Nanobody edits against limonene-1,2-epoxide hydrolase

The surface that the nanobody covers on bacterial limonene-1,2-epoxide hydrolase takes in one face of a helix, the loops beside it, a little of one strand and the C-terminal tail. It mixes small and bulky nonpolar side chains with several charged ones.

Target sequence: MTDTKEASEKLVRDFLGSWQGRSLETICSGFADNAVYRNVPVKPIEGIAAIRAIFQAFLDAFSDAKLDILALAAEPGLVLVERIDYFTMTDGRKVVLPVTGVFEVNNGKITRFSDYFDLADFERQSGIKL

Starting nanobody: QVKLEESGGGLVQAGGSLRLSCAASERADRVLLMAWFRQAPGAEREFVAVISWKSAGTYYADSVKGRFTISRDNAKVTVYLQMNNLKREDTAVYFCAVLALRPEGDSQRLGFYWGQGTQVTVSS

In silico complex, binder last:
Amino acid sequence: MTDTKEASEKLVRDFLGSWQGRSLETICSGFADNAVYRNVPVKPIEGIAAIRAIFQAFLDAFSDAKLDILALAAEPGLVLVERIDYFTMTDGRKVVLPVTGVFEVNNGKITRFSDYFDLADFERQSGIKL
Amino acid sequence: QVKLEESGGGLVQAGGSLRLSCAASERADRVLLMAWFRQAPGAEREFVAVISWKSAGTYYADSVKGRFTISRDNAKVTVYLQMNNLKREDTAVYFCAVLALRPEGDSQRLGFYWGQGTQVTVSS
């Protein structure tokens, strides 16, 4: 079984840490073809093709991103992460956003990624409404 | 709101080709990406292809990779889908979509906008 507690945690830590490198291929490398991605205030995104498109749009909108893990709990196939996301928008605005993420891992790949955060806080800081 | 005008659909024999076009009523510098989705009768809408607007990076669903090509004309804010070697399974209504970041007061709105769809029918 590839979805041990340790393997699941490493997969998620690698994903969250990859955003500073701004490589779409690296960022998406841990996802299953049928993965579901959701920023909980908005509609889910299904499938790696659509996820890659949305992540590329994020890379185009942010000049810099750092996802800093504060706390993490892992079980086989399930990882929960409290983090702070630091974004620099292309217009120079700085965003500091507390986020809680839930990850499901199956067969060594992320199959579900859900972020929970304060939408009004994001919109106020970024100047972007979702 | 952004309006999308699709064209180019129609009836074609299996093995044939069609080219779809979709023009967005938006400034190019506000567009993040444009995409094609499709919906066969009785099925859910499915992703087909996407192009990131600034980088022109492309991505395709596995079912169309190698047969379909997405491209764009930045000046016309228009996305195209060249569909080659069409199969009966490609029969669907094809929808254009745009993800745009548009001014709204002192903020910007990130919005996903859909066209009305164009029918593609592949006959044997």

All structures and binding effects described here are computed predictions, and none has been measured. Numbering runs sequentially along each chain and follows no antibody scheme. Each candidate is made from the best design so far, the incumbent, and compared with it. The first incumbent is the starting nanobody, which cannot be placed reliably on the target.

1. The binder takes leucine in place of Gly57 in CDR2 and leucine in place of Gln108 in CDR3. Neither original residue has a known partner on the target. With these edits, predicted binding is down against the incumbent. Both add nonpolar surface, but the candidate has no dependable pose either, and their effects cannot be separated.

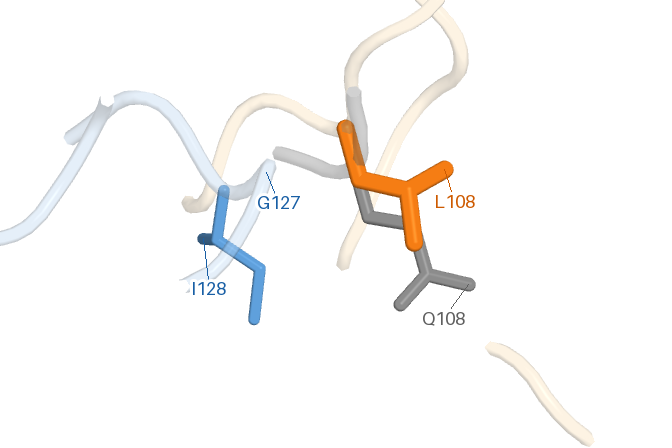
Leucine in place of binder Gln108, with the old side chain in gray, the new one in orange, and target Gly127 and Ile128 in blue. Only one of the repeated predictions is pictured each time, with dashes for its possible hydrogen bonds; a bond that most other predictions lack is treated as absent in the text.

2. This candidate has tyrosine in place of Leu101, a CDR3 residue whose contacts are undefined in the incumbent. In terms of predicted binding, the edit is a step backward. A branched aliphatic side chain becomes a larger ring with a hydroxyl, but there are no trustworthy contacts to explain the loss.

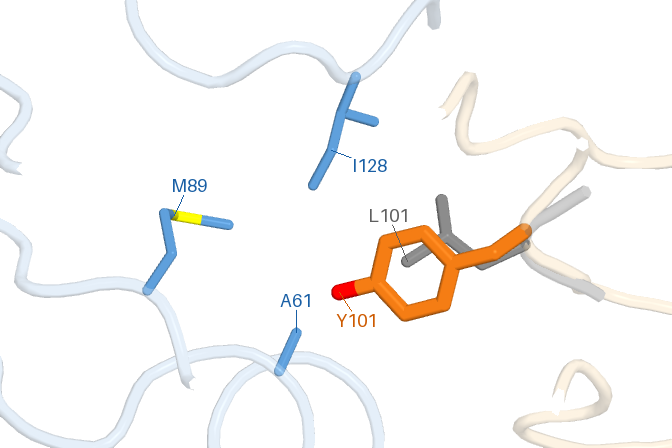
Tyrosine in place of binder Leu101, with target Ala61, Met89 and Ile128.

3. Further along CDR3, serine goes in place of Leu110, which likewise has no assigned partner. The serine variant is dropped, as it is expected to bind worse than the incumbent. Its placement remains uncertain, so the idea that a useful hydrophobic side chain has been lost is only an inference.

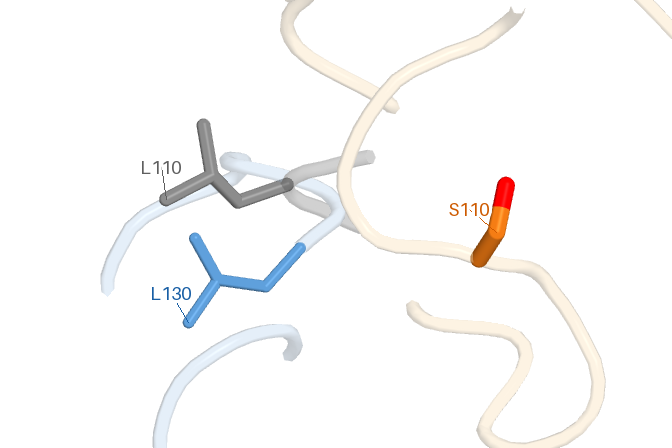
Serine in place of binder Leu110, with target Leu130 and the old binder superposed on the new pose.

4. The edits are glycine in place of Ala56 in CDR2 and glutamate in place of Ser107 in CDR3, both at positions without established contacts. With this pair on the binder, computed binding falls below the incumbent's. One edit loosens the backbone and the other adds negative charge, but the unresolved complex does not show which matters.

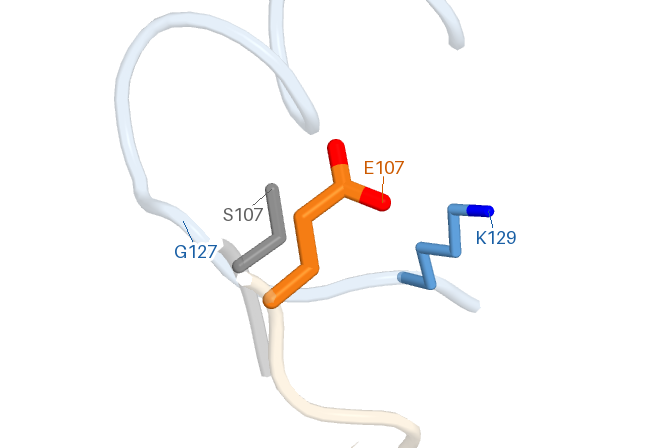
Glutamate in place of binder Ser107, with target Gly127 and Lys129.

5. Here the binder carries phenylalanine in place of Tyr59 in CDR2 and valine in place of Leu110. What the old residues touch is unknown. For modelled binding, the pair is a setback relative to the incumbent. The edits are conservative, removing a hydroxyl and shortening an aliphatic side chain, and no clear pose emerges to account for the result.

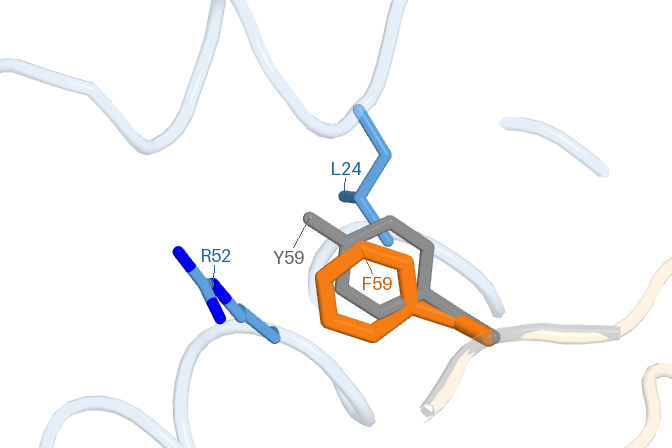
Phenylalanine in place of binder Tyr59, with target Leu24 and Arg52 and the old binder overlaid on the new pose.

6. The single edit is tyrosine in place of binder Leu110, whose contacts are undetermined. This variant is set aside for weaker predicted binding than the incumbent's. It gives no reliable contacts, but since both the smaller serine and the larger tyrosine do worse, the position may prefer leucine's size and aliphatic character.

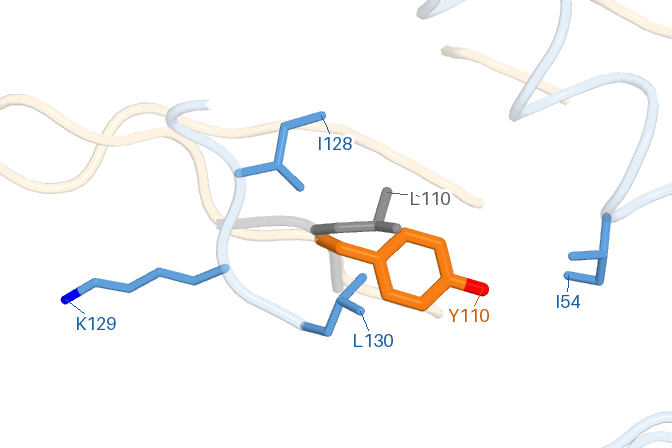
Tyrosine in place of binder Leu110, with target Ile54, Ile128, Lys129 and Leu130.

7. This candidate combines glycine in place of Ala56 with leucine in place of Gln108, two binder residues with no defined partners. Together they take predicted binding down from the incumbent's level. The complex is again uncertain. Each edit has now appeared in two unfavorable pairs, but neither has been tested alone.

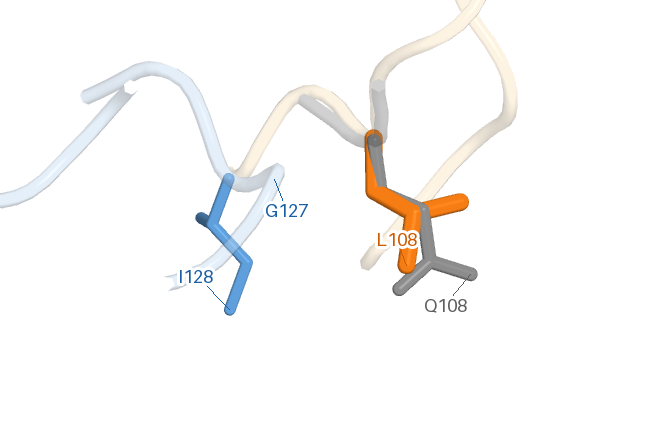
Leucine in place of binder Gln108, shown with target Gly127 and Ile128.

8. The binder receives lysine in place of Tyr59 and tyrosine in place of Arg109, neither of which can be located against the target. In computed binding, this is a step back from the incumbent. In effect, a positive charge moves from CDR3 to CDR2 and an aromatic ring moves the other way. Without a credible pose, the cause of the loss stays open.

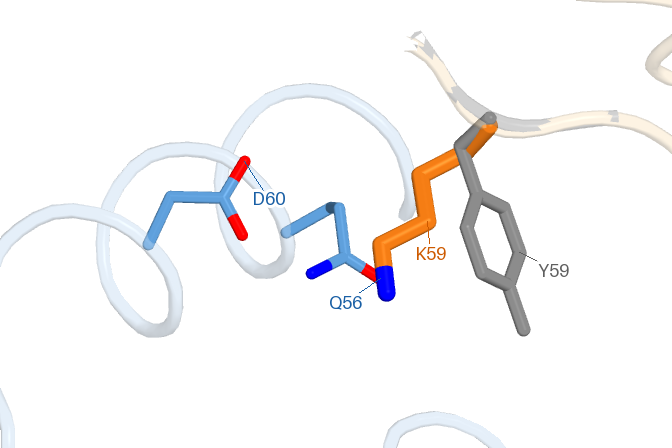
Lysine in place of binder Tyr59, with target Gln56 and Asp60 and the old binder superposed on the new pose.

9. Valine goes in place of binder Gln108, whose surroundings are unresolved. The valine variant is discarded, with binding predicted to be worse, and the starting nanobody remains the incumbent. No contacts explain this. Along with the leucine pairs, it suggests that simply making this position hydrophobic does not help.

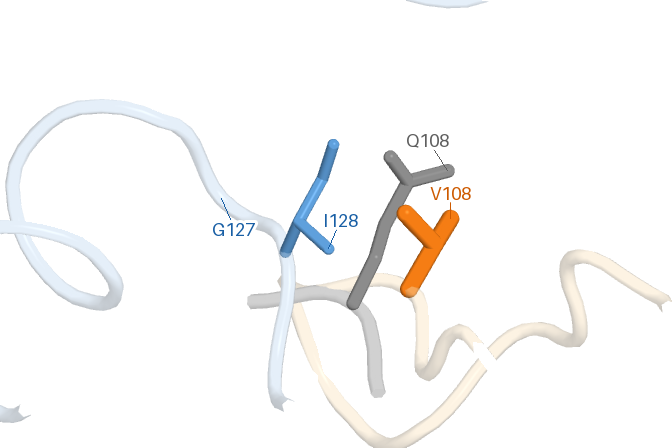
Valine in place of binder Gln108, with target Gly127 and Ile128.

10. In CDR1, valine goes in place of Leu32, which has no assignable contacts. With this edit on the binder, predicted binding is far above the incumbent's, and the candidate takes over. The complex now has a well-defined pose, with binder Val32 resting against Gln56 and Ala57 on the target helix. Valine is one carbon shorter than leucine and branches nearer the backbone, so it plausibly lets the nanobody sit closer to a helix face rich in alanine.

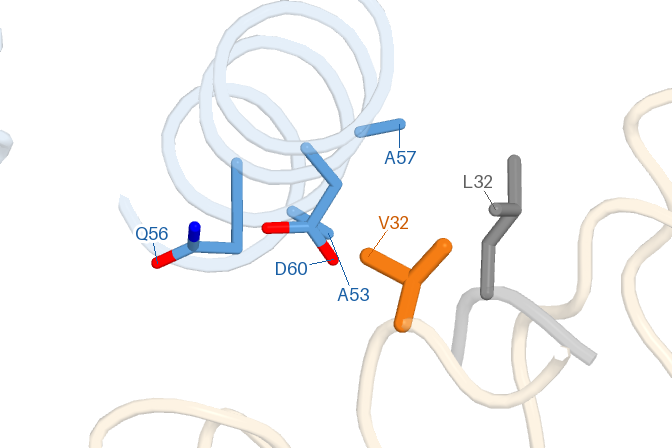
Valine in place of binder Leu32, with target Ala53, Gln56, Ala57 and Asp60.

11. With Val32 carried forward, the binder gets glycine in place of Leu101, which lies against Ile128 in the target's tail. In terms of predicted binding, this is a large step backward from the incumbent. The nanobody can no longer be placed with confidence. Glycine removes the hydrophobic contact and may make CDR3 too mobile. Tyrosine also did worse here in the starting design, so the shape of the side chain probably matters as well as its bulk.

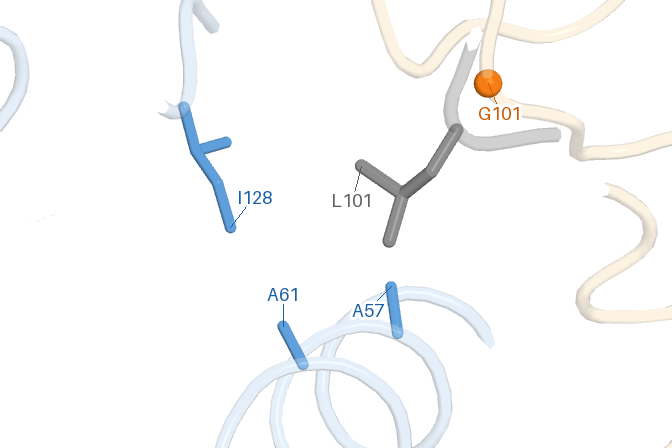
Glycine in place of binder Leu101, with target Ala57, Ala61 and Ile128 and the variant overlaid on the earlier design's pose.

12. The edit is aspartate in place of binder Ser107, which sits against target Gly127 and Lys129. The aspartate variant is dropped, as it is expected to bind far worse than the incumbent. Asp107 keeps both contacts and even forms salt bridges with target Arg93 and Lys129. Meanwhile binder Glu104 loses its own bridge to Lys129, and binder Arg109 no longer holds its like charge near that lysine. The contacts alone do not explain so large a loss. The new carboxylate may compete with Glu104 and cost more to desolvate than it repays, which would also fit the glutamate in candidate 4, though that edit had a partner.

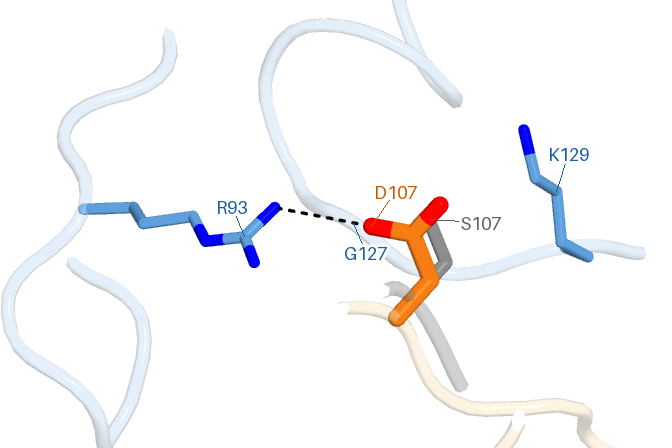
Aspartate in place of binder Ser107, with target Arg93, Gly127 and Lys129.

13. The binder takes isoleucine in place of Leu33 in CDR1 and glutamate in place of Ser55 in CDR2. Leu33 touches target Ala53, while Ser55 has no consistent partner. For modelled binding, the pair is an improvement over the incumbent, and both edits are carried forward. Ile33 now meets target Ala50, and Glu55 forms a salt bridge with target Arg52. Elsewhere, binder Leu99 gains contact with target Ile54, and binder Ser52 gives up a hydrogen bond to target Gln56. The gain could come from the charge pair, the adjusted fit along the helix or both, so neither edit can claim it alone.

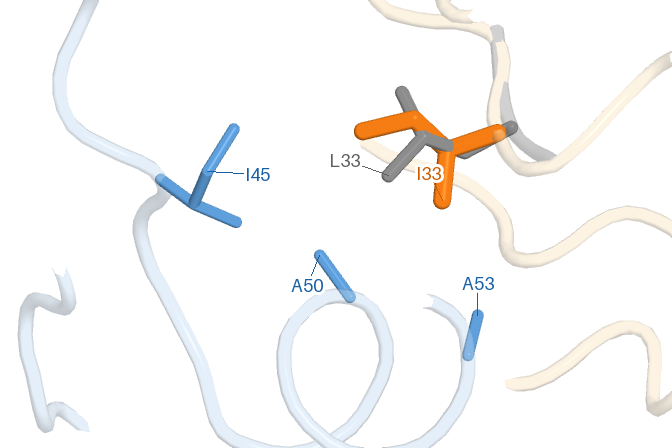
Isoleucine in place of binder Leu33, with target Ile45, Ala50 and Ala53 and the old binder superposed on the new pose.

14. This candidate has threonine in place of Ser52 in CDR2 and phenylalanine in place of Leu99 in CDR3. Ser52 only grazes target Ala49 and Ala53, and Leu99 leans on target Ile54. With these edits, computed binding is far below the incumbent's. Thr52 contacts target Gln56, and Phe99 spreads across target Ala53, Ile54 and Ala57. Binder Tyr59 also gains a hydrogen bond to target Asp33, and binder Phe112 reaches target Ala50. These added contacts do not account for the decline. Both edits add bulk against the helix and may force a poorer seating, but their shares are unknown.

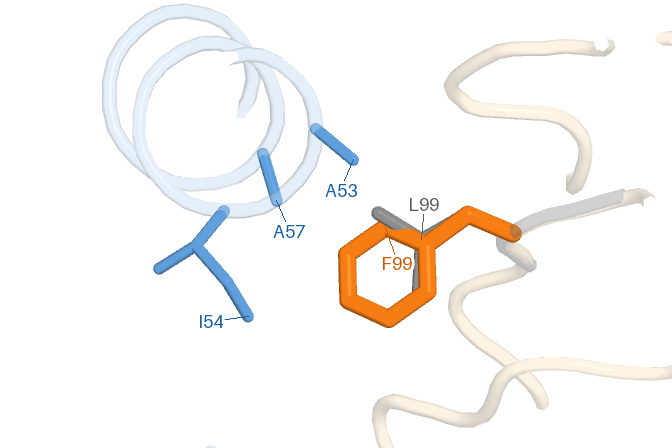
Phenylalanine in place of binder Leu99, with target Ala53, Ile54 and Ala57 and the old binder overlaid on the new pose.

15. The binder edits are tryptophan in place of Gly57 and aspartate in place of Leu110. Gly57 just brushes target Ala49, while Leu110 nestles against target Phe58 and Leu130 and shares a main-chain hydrogen bond with target Lys129. In predicted binding, the pair is a major setback relative to the incumbent. No dependable pose survives. A carboxylate would suit that nonpolar site poorly, in keeping with the other losses at position 110, but the tryptophan could also crowd the helix.

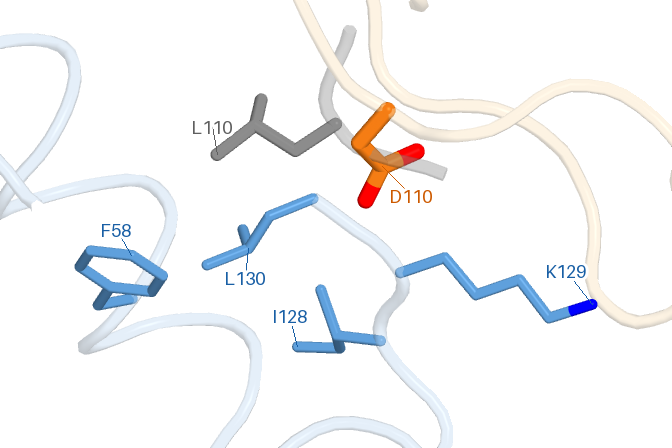
Aspartate in place of binder Leu110, with target Phe58, Ile128, Lys129 and Leu130 and the variant superposed on the earlier design's pose.

The best design overall is candidate 13, with valine in place of Leu32, isoleucine in place of Leu33 and glutamate in place of Ser55. Its interface is modelled with confidence, and it is predicted to bind far better than the starting nanobody.

Final sequence: QVKLEESGGGLVQAGGSLRLSCAASERADRVVIMAWFRQAPGAEREFVAVISWKEAGTYYADSVKGRFTISRDNAKVTVYLQMNNLKREDTAVYFCAVLALRPEGDSQRLGFYWGQGTQVTVSS

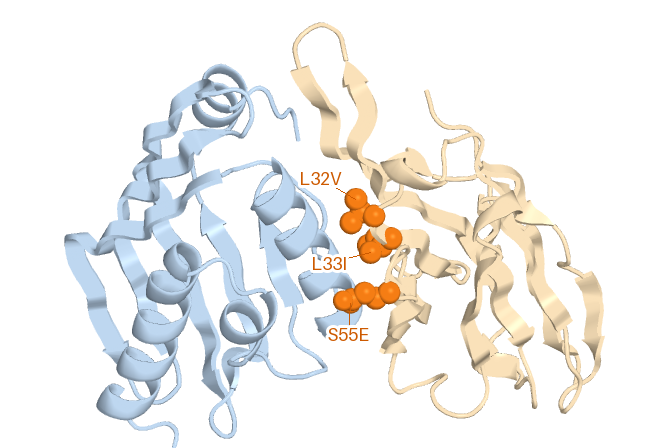
The whole final complex, with the target in pale blue, the binder in pale orange and the side chains that differ from the start as orange spheres.

Against the target helix, the predictions favor compact aliphatic side chains. Binder Val32 is the only edit that brings a gain by itself, and in the final complex it lies on target Ala53 and Ile54. Binder Ile33 and Val50 cover target Ala50, and binder Leu99 meets target Ile54. An acidic residue at binder position 55 pairs with target Arg52, although its benefit is seen only together with Ile33. Aromatic residues cover the neighboring loops, with binder Phe47 on target Glu46, binder Tyr59 on target Asn34, Glu46 and Gly47, and binder Phe112 on target Ile45.

At the target's tail, the predictions favor keeping CDR3 as it starts. Binder Gln108 and Leu110 make main-chain hydrogen bonds to the tail, and the Leu110 side chain fits against target Phe58 and Leu130. Binder Glu104 supplies the partner for target Lys129, while leucine is preferred at binder position 101 and a small, neutral serine at 107. The edits to avoid are replacing either of those two leucines, putting an acid at 107 or a hydrophobic residue at 108 and, less certainly, adding bulk against the helix. Extra contacts or salt bridges alone do not make for better predicted binding on this surface.